Engineer: An aspartate at the end of a strand, just before an alanine and a lysine, marks this site on a prealbumin-like fold domain-containing protein from Lactobacillales.

The target sequence is: KTGSVVLNKTDGDTGKTLAGAVFDLYKKNGTKIASGLTTDAKGQIKVNDLKPGDYYFVETAAPAGYELNDSKLNFTVELQTTAKVATVSATNAEKTGSVVLNKTDSD

The starting binder, a nanobody, is: QLQLVESGGGLVQAGGSLRLSCTASGSTKEMGWFRQGPGKEREFVASIYTADGETYYVDSVKGRFTISRDNAKNTLYLQMNSLKSEDTAVYYCAAIPLNSRGQRFHWGKGTRVTVSS

The two are predicted to dock like this:
């Protein structure tokens, strides 16, 4: 039996969905399951066919303009017959000083 | 494995327009464009969902870029108007295959867009 997970990625202040964040997925013991998983336009990463057990995501690249948050995001795929989807929430904070300082740029 | 072939990049003067194309060799759930400027991180530009045609854009291109798709040909387009120097980048077509286990984008080789002033 297998389960699935959805990671939902948003701006921690505004709640806006963030595409382009990159994550690796690991089993609890540190074995890498997948790399280069990228949030889509809805801010989501969905991974299917996971055996029951404990896992974590680690962000390896933040969306442009955001600070990396490489904290382990733990979740569990449970041993059940019902199609349950684990849910993980992740947020990024905008980089300090992100303003239009580079202006003249007609081009 | 899903193949993505981009075309349409080139050199263009600021304020000008270009249209990028990307043809996928198979069915997709979502197709889109990411870009990477010199010395910068790869960033999301725009995407379109295959099932319902819903589109998304990064704020910096809203109103200037239009993403569209010809479903019959598995071909994605990006119409880029009012180009600025900040739009200079390699543009990568990206797609999630219909039968994909997860949200793993497959990537094209990229097409270079240079916006000169």
């Amino acid at each position: 039996k297998t389960g699935s997970v959805v990671l939902n990625k948003t701006d921690g202040d505004t709640g806006k969905t963030l595409a382009g964040a990159v994550f690796d997925l690991y089993k609890k013991n540190g074995t890498k399951i997948a790399s280069g998983l990228t949030t889509d336009a809805k801010g989501q990463i969905k991974v299917n066919d996971l055996k029951p057990g404990d896992y974590y995501f680690v962000e390896t690249a933040a969306p442009a303009g955001y600070e990396l948050n490489d904290s382990k995001l733990n979740f569990t795929v449970e041993l059940q017959t019902t199609a349950k989807v684990a849910t993980v929430s992740a947020t990024n904070a905008e980089k300090t000083g992100s303003v239009v300082l580079n202006k003249t740029d007609s081009d | 494995q899903l193949q993505l072939v981009e075309s349409g990049g080139g050199l263009v003067q600021a304020g000008g327009s270009l249209r990028l194309s990307c043809t996928a060799s198979g069915s997709t759930k979502e197709m889109g464009w990411f870009r990477q400027g010199p010395g910068k991180e790869r960033e999301f530009v725009a995407s379109i969902y295959t099932a319902d045609g819903e589109t998304y854009y990064v704020d910096s291109v809203k109103g200037r870029f239009t993403i569209s798709r010809d479903n019959a040909k598995n071909t994605l387009y990006l119409q880029m108007n009012s180009l600025k120097s900040e739009d200079t980048a390699v543009y990568y077509c990206a797609a999630i295959p219909l039968n994909s286990r997860g949200q793993r984008f497959h990537w094209g080789k990229g097409t270079r867009v240079t916006v000169s002033s």

Analyst: Every structure and outcome here is computed from a predicted interface rather than measured. Numbering runs sequentially along each chain, without an antibody scheme.

Engineer: What happens with serine in place of the binder's Arg101, phenylalanine in place of Gly102 and tyrosine in place of Phe105?

Analyst: The start has no reliable placement, and this mutant ranks far higher, becoming the parent sequence. Ser101 hydrogen-bonds to target Asn48 and Asp49, Phe102 covers target Ile33, Ala34, Leu37 and Val47, and Tyr105 meets target Thr38 and Asp40. Burying that hydrophobic patch plausibly helps, but no single change can take the credit.

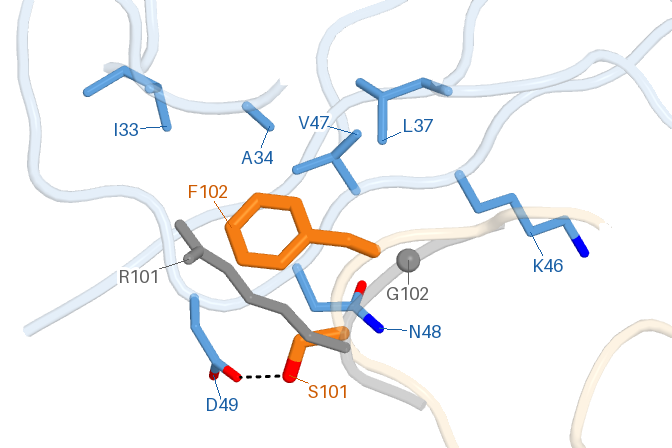
Serine in place of Arg101 and phenylalanine in place of Gly102, old side chains gray and new orange, with target Ile33, Leu37 and Asp49 in blue. These views use one predicted model apiece and draw its polar contacts as dashes; the text goes by what most predictions agree on, which may be fewer bonds.

Engineer: And tyrosine in place of Gln103, which hydrogen-bonds to the backbone of target Thr38 and Gln44?

Analyst: That is predicted to diminish binding sharply. Tyr103 pairs its backbone with target Lys46 instead, and binder Tyr105 loses its hydrogen bond, suggesting that the loop slips.

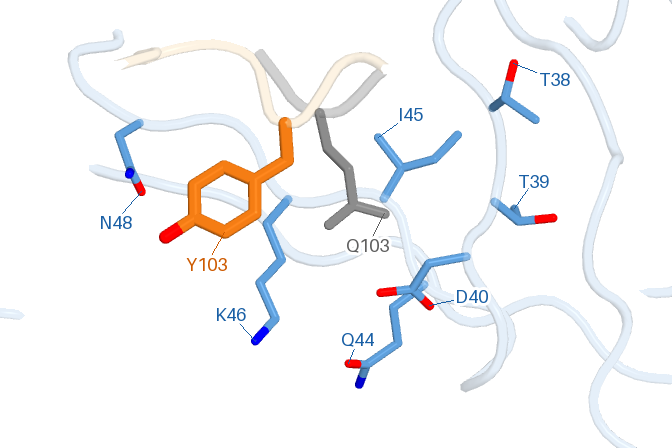
Tyrosine in place of Gln103, with target Thr38 and Lys46.

Engineer: Binder Tyr105 rests on target Thr38 and Asp40, its backbone bonding to Thr38. What about arginine in its place?

Analyst: It ranks higher and is carried forward. Arg105 hydrogen-bonds to target Thr38 and the Thr39 backbone. Its long, flexible donor side chain may suit this strand enough to offset contacts lost elsewhere.

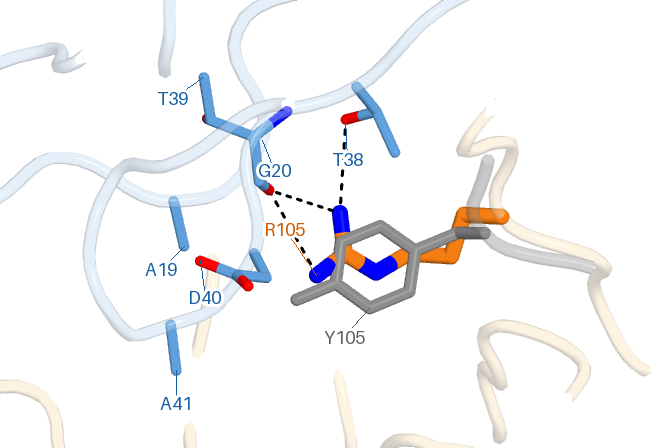
Arginine in place of Tyr105, with target Thr38 and Thr39.

Engineer: How does glycine fare in place of Gln103, which bonds to target Thr38 and Gln44 and touches Ile45?

Analyst: It ranks far lower, with no dependable docking. Glycine removes the amide and probably loosens the loop.

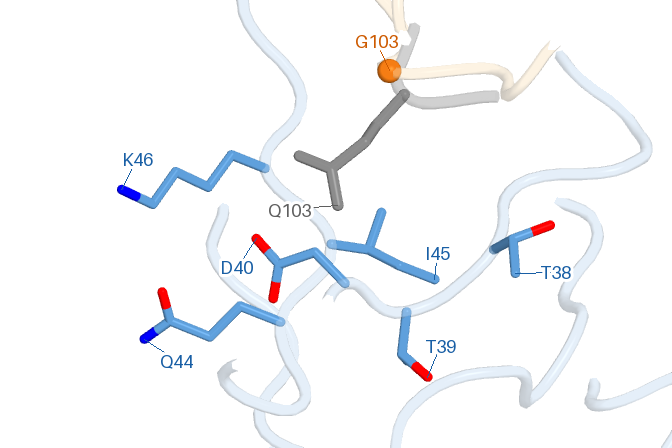
Glycine in place of Gln103, with target Thr38 and Gln44.

Engineer: What about histidine in place of Arg105, the partner of target Thr38 and Thr39?

Analyst: The change is predicted to be very damaging. His105 touches target Thr38 and Asp40 without either hydrogen bond, perhaps for lack of reach. Binder Lys29 also loses its salt bridge to Asp40.

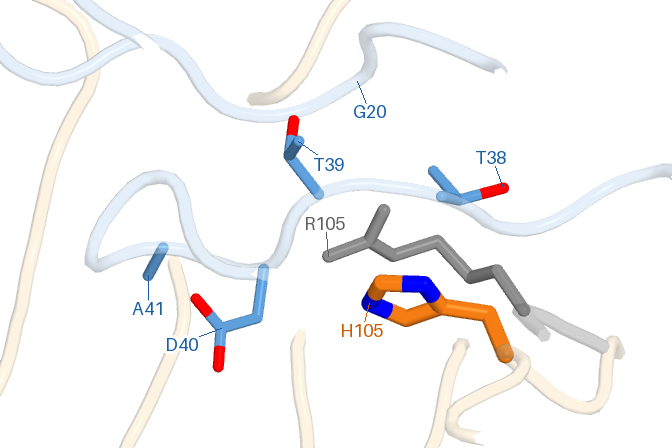
Histidine in place of Arg105, with target Thr38 and Asp40.

Engineer: And threonine in place of Ser101, which bonds to target Asn48 and Asp49?

Analyst: It is predicted to boost binding and joins the parent sequence. Yet Thr101 makes no lasting target contact, so the contacts don't explain the gain.

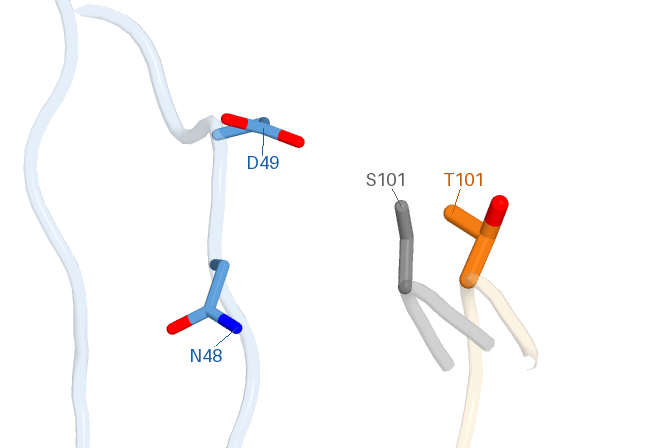
Threonine in place of Ser101, with target Asn48 and Asp49.

Engineer: Binder Tyr49 lies against target Lys42. What does arginine do in its place?

Analyst: The mutant ranks much lower and has no settled position. A positive charge beside that lysine is a likely cause.

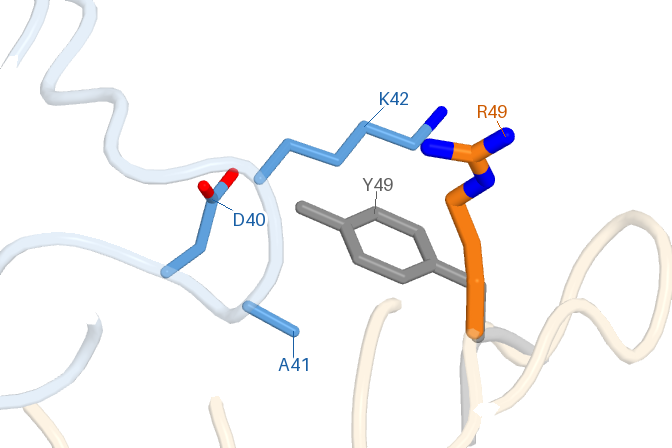
Arginine in place of Tyr49, overlaid on the parent's pose near target Lys42.

Engineer: What about alanine in place of Gln103, with its bonds to target Thr38 and Gln44?

Analyst: Predicted binding falls steeply, and no convincing complex forms. Alanine is less flexible than glycine, so the missing glutamine side chain looks like their shared problem.

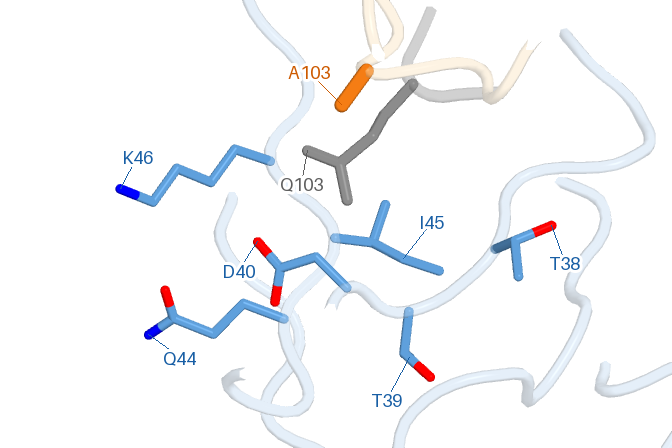
Alanine in place of Gln103, with target Thr38 and Gln44.

Engineer: Suppose the binder has serine in place of Glu54, and glycine in place of both Phe102 and Gln103?

Analyst: Those residues hold, respectively, target Lys42 by a salt bridge, the hydrophobic patch, and the strand backbones. The combination ranks far lower. The binder docks differently: Ser54 has no stable partner, Gly102 grazes target Asn69 and Ala93, and Gly103 bonds to target Thr91 through Ala93. Losing several anchors probably releases the original site.

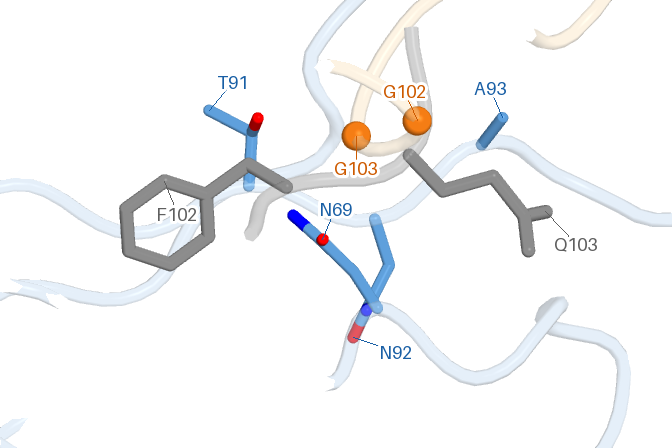
Glycine in place of Phe102 and Gln103, with the parent overlaid on the new pose near target Asn69 and Ala93.

Engineer: Binder Glu30 touches target Asp40, despite their like charges, and bonds to the Ala41 backbone. What about tyrosine in its place?

Analyst: That is predicted to be highly damaging, leaving the placement uncertain. The hydrogen bond may outweigh the repulsion, or the ring may not fit.

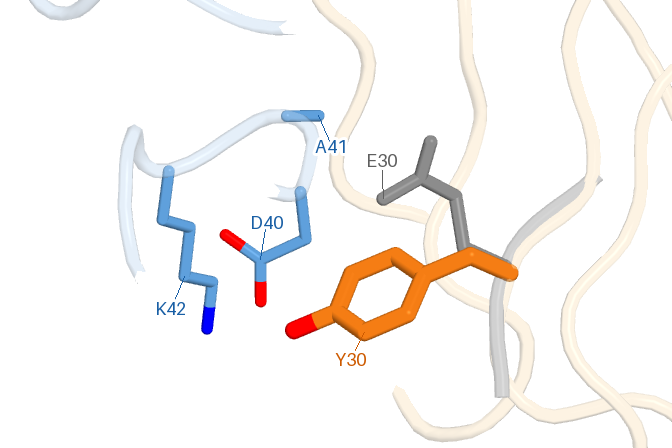
Tyrosine in place of Glu30, overlaid on the parent's pose near target Asp40 and Ala41.

Engineer: And phenylalanine in place of Tyr49, against target Lys42?

Analyst: This is predicted to be advantageous and enters the parent sequence. Phe49 contacts target Asp40, Ala41 and Lys42, while binder Phe44 gains packing against Ala41 and binder Glu30 loses it. Dropping the hydroxyl may let the ring sit closer.

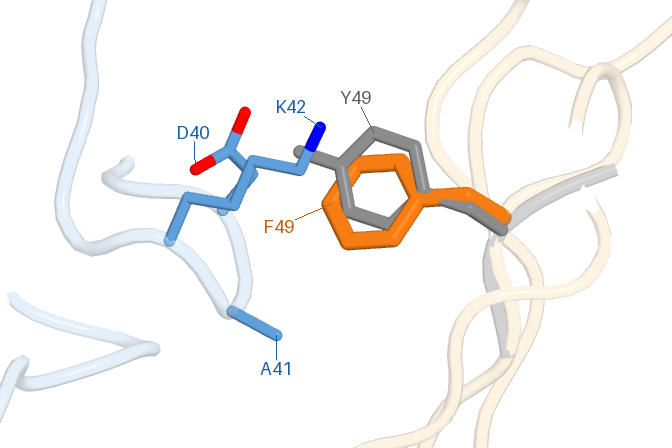
Phenylalanine in place of Tyr49, with target Asp40, Ala41 and Lys42.

Engineer: How about leucine in place of Tyr56, which leans on target Ala41 and Lys42?

Analyst: It ranks far lower, without a trustworthy pose. A branched side chain may be a poor substitute for a flat ring against this loop.

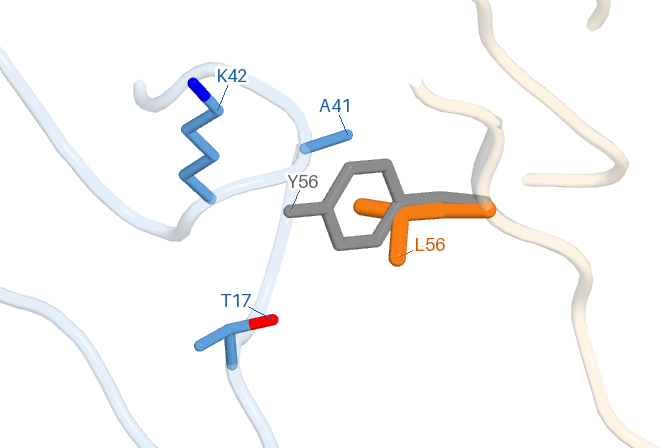
Leucine in place of Tyr56, overlaid on the parent's pose near target Ala41 and Lys42.

Engineer: What follows from tryptophan in place of Gln103, the link to target Thr38 and Gln44?

Analyst: A large drop in predicted binding. Trp103 keeps the backbone pairing and bonds to target Asp40 and Gln44, but the side-chain bond to Thr38 disappears, as does binder Lys29's salt bridge. Its bulk probably disturbs neighbouring contacts.

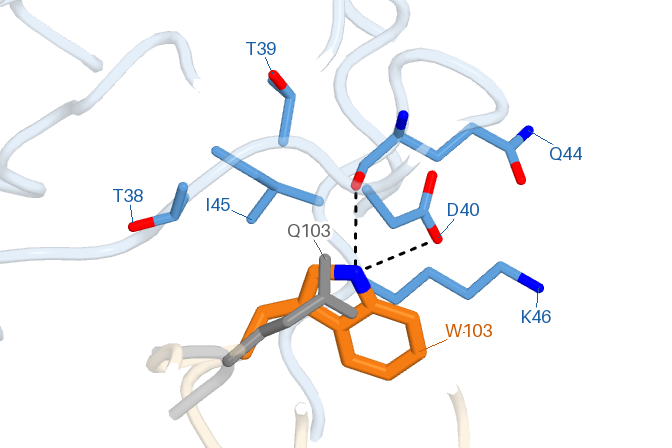
Tryptophan in place of Gln103, with target Thr38, Asp40 and Gln44.

Engineer: And asparagine in place of Arg105, which bonds to target Thr38 and Thr39?

Analyst: That mutant ranks lower. Asn105 only rests against Thr38, its amide apparently too short to make those bonds.

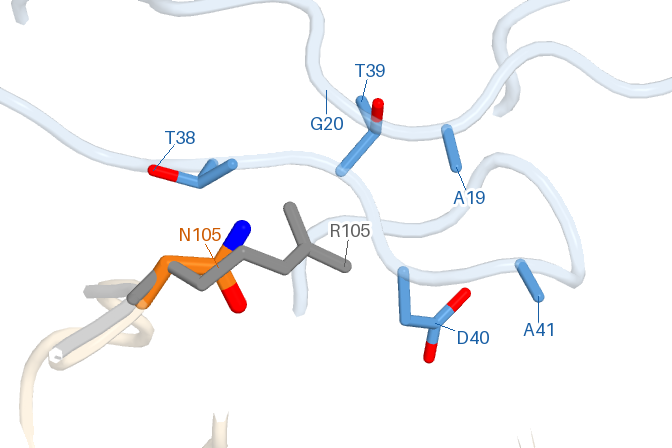
Asparagine in place of Arg105, with target Thr38 and Thr39.

Engineer: What about serine in place of Arg105, at those same threonines?

Analyst: It is predicted to diminish binding greatly. Ser105 also touches target Thr38 without hydrogen bonds, again suggesting that reach matters. The contacts don't show why asparagine costs less.

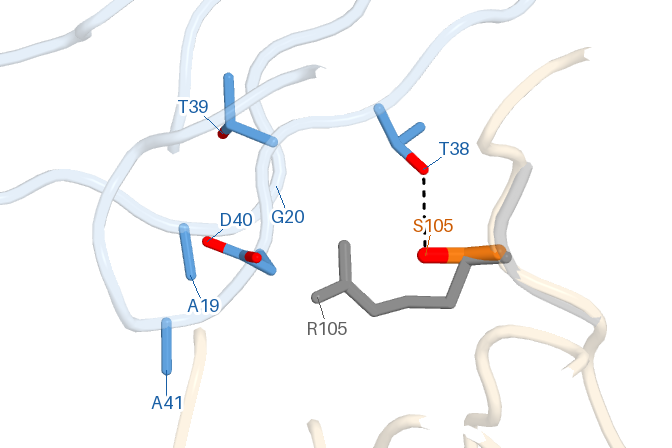
Serine in place of Arg105, with target Thr38 and Thr39.

Engineer: How does phenylalanine fare in place of Tyr56, against target Ala41 and Lys42?

Analyst: It is predicted to be tolerated, ranking about level, and the parent sequence keeps tyrosine. Phe56 makes the same contacts, so the ring seems to matter more than the hydroxyl.

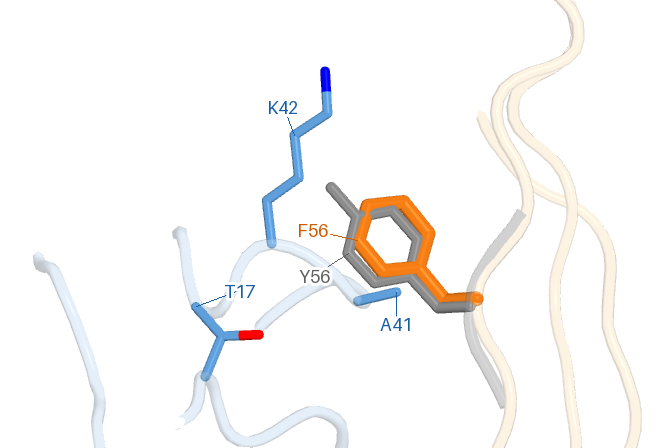
Phenylalanine in place of Tyr56, with target Ala41 and Lys42.

Engineer: Suppose phenylalanine in place of Tyr56 comes with leucine in place of both Glu30 and Arg105?

Analyst: The original residues together span target Thr38 through Lys42. This mutant ranks far lower and finds no clear placement. Since Phe56 alone is tolerated, one or both leucines are probably responsible, as their side chains cannot hydrogen-bond.

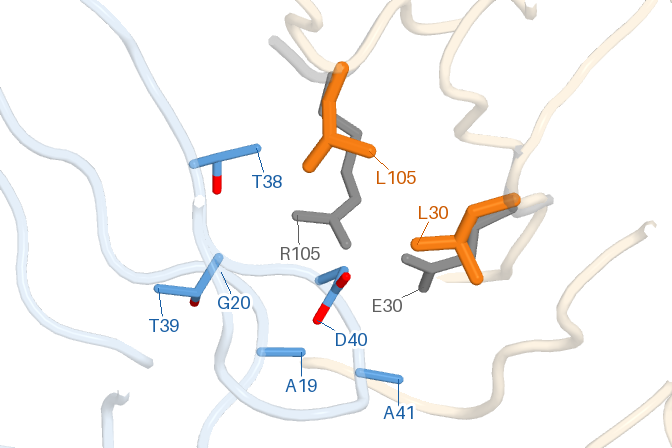
Leucine in place of Glu30 and Arg105, overlaid on the parent's pose near target Thr38 and Asp40.

Engineer: And tryptophan in place of Phe49, which covers target Asp40, Ala41 and Lys42?

Analyst: That is predicted to be severely damaging. The docking becomes unreliable, perhaps because the double ring is too large for the space.

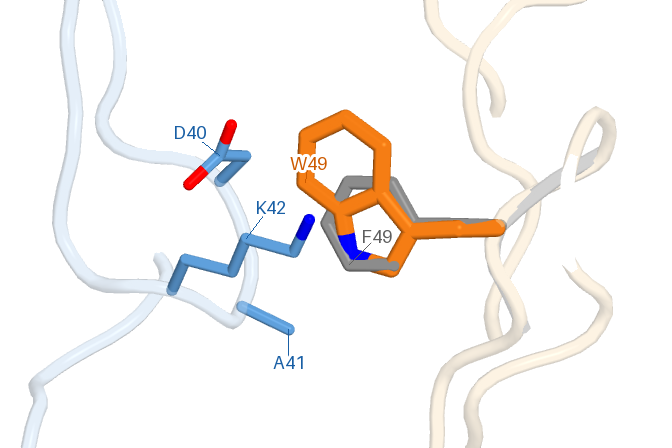
Tryptophan in place of Phe49, overlaid on the parent's pose near target Asp40, Ala41 and Lys42.

Engineer: What about aspartate in place of Glu54, which forms a salt bridge with target Lys42?

Analyst: The ranking is essentially unchanged, so Glu54 stays. Asp54 keeps the bridge and binder Asp52 adds another to the same lysine, suggesting that either acid's length will serve.

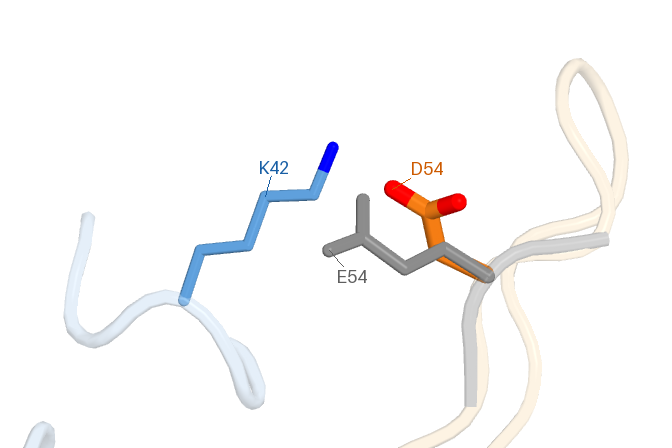
Aspartate in place of Glu54, with target Lys42.

Engineer: Which sequence ranks highest overall?

Analyst: The binder carrying Phe49, Thr101, Phe102 and Arg105, which ranks far above the start and has a confidently predicted interface.

Its sequence is: QLQLVESGGGLVQAGGSLRLSCTASGSTKEMGWFRQGPGKEREFVASIFTADGETYYVDSVKGRFTISRDNAKNTLYLQMNSLKSEDTAVYYCAAIPLNSTFQRRHWGKGTRVTVSS

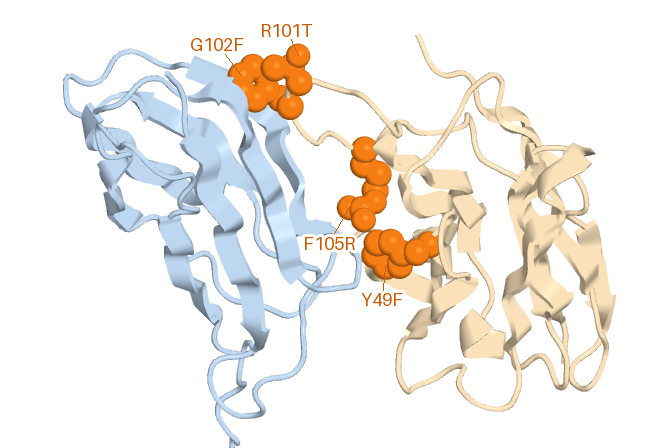
The final complex, target pale blue and binder pale orange, with side chains that differ from the start as orange spheres.

Engineer: So what does this target want from a binder?

Analyst: Along the target's strands, the predictions favor hydrophobic packing beside well-placed hydrogen bonds. Binder Phe102 covers the patch around target Ile33 and Leu37, though its contribution is never isolated. Binder Gln103 links the backbones of target Thr38 and Gln44, and binder Arg105 reaches target Thr38 and Thr39. Threonine is preferred to serine at binder position 101, for unclear reasons.

Around target Asp40, Ala41 and Lys42, they favor a binder with phenylalanine at 49, tyrosine or phenylalanine at 56, an acid at 54, and Lys29 and Glu30 retained. They disfavor tiny or aromatic residues at 103, shorter side chains at 105, arginine or tryptophan at 49, leucine at 56 and tyrosine at 30.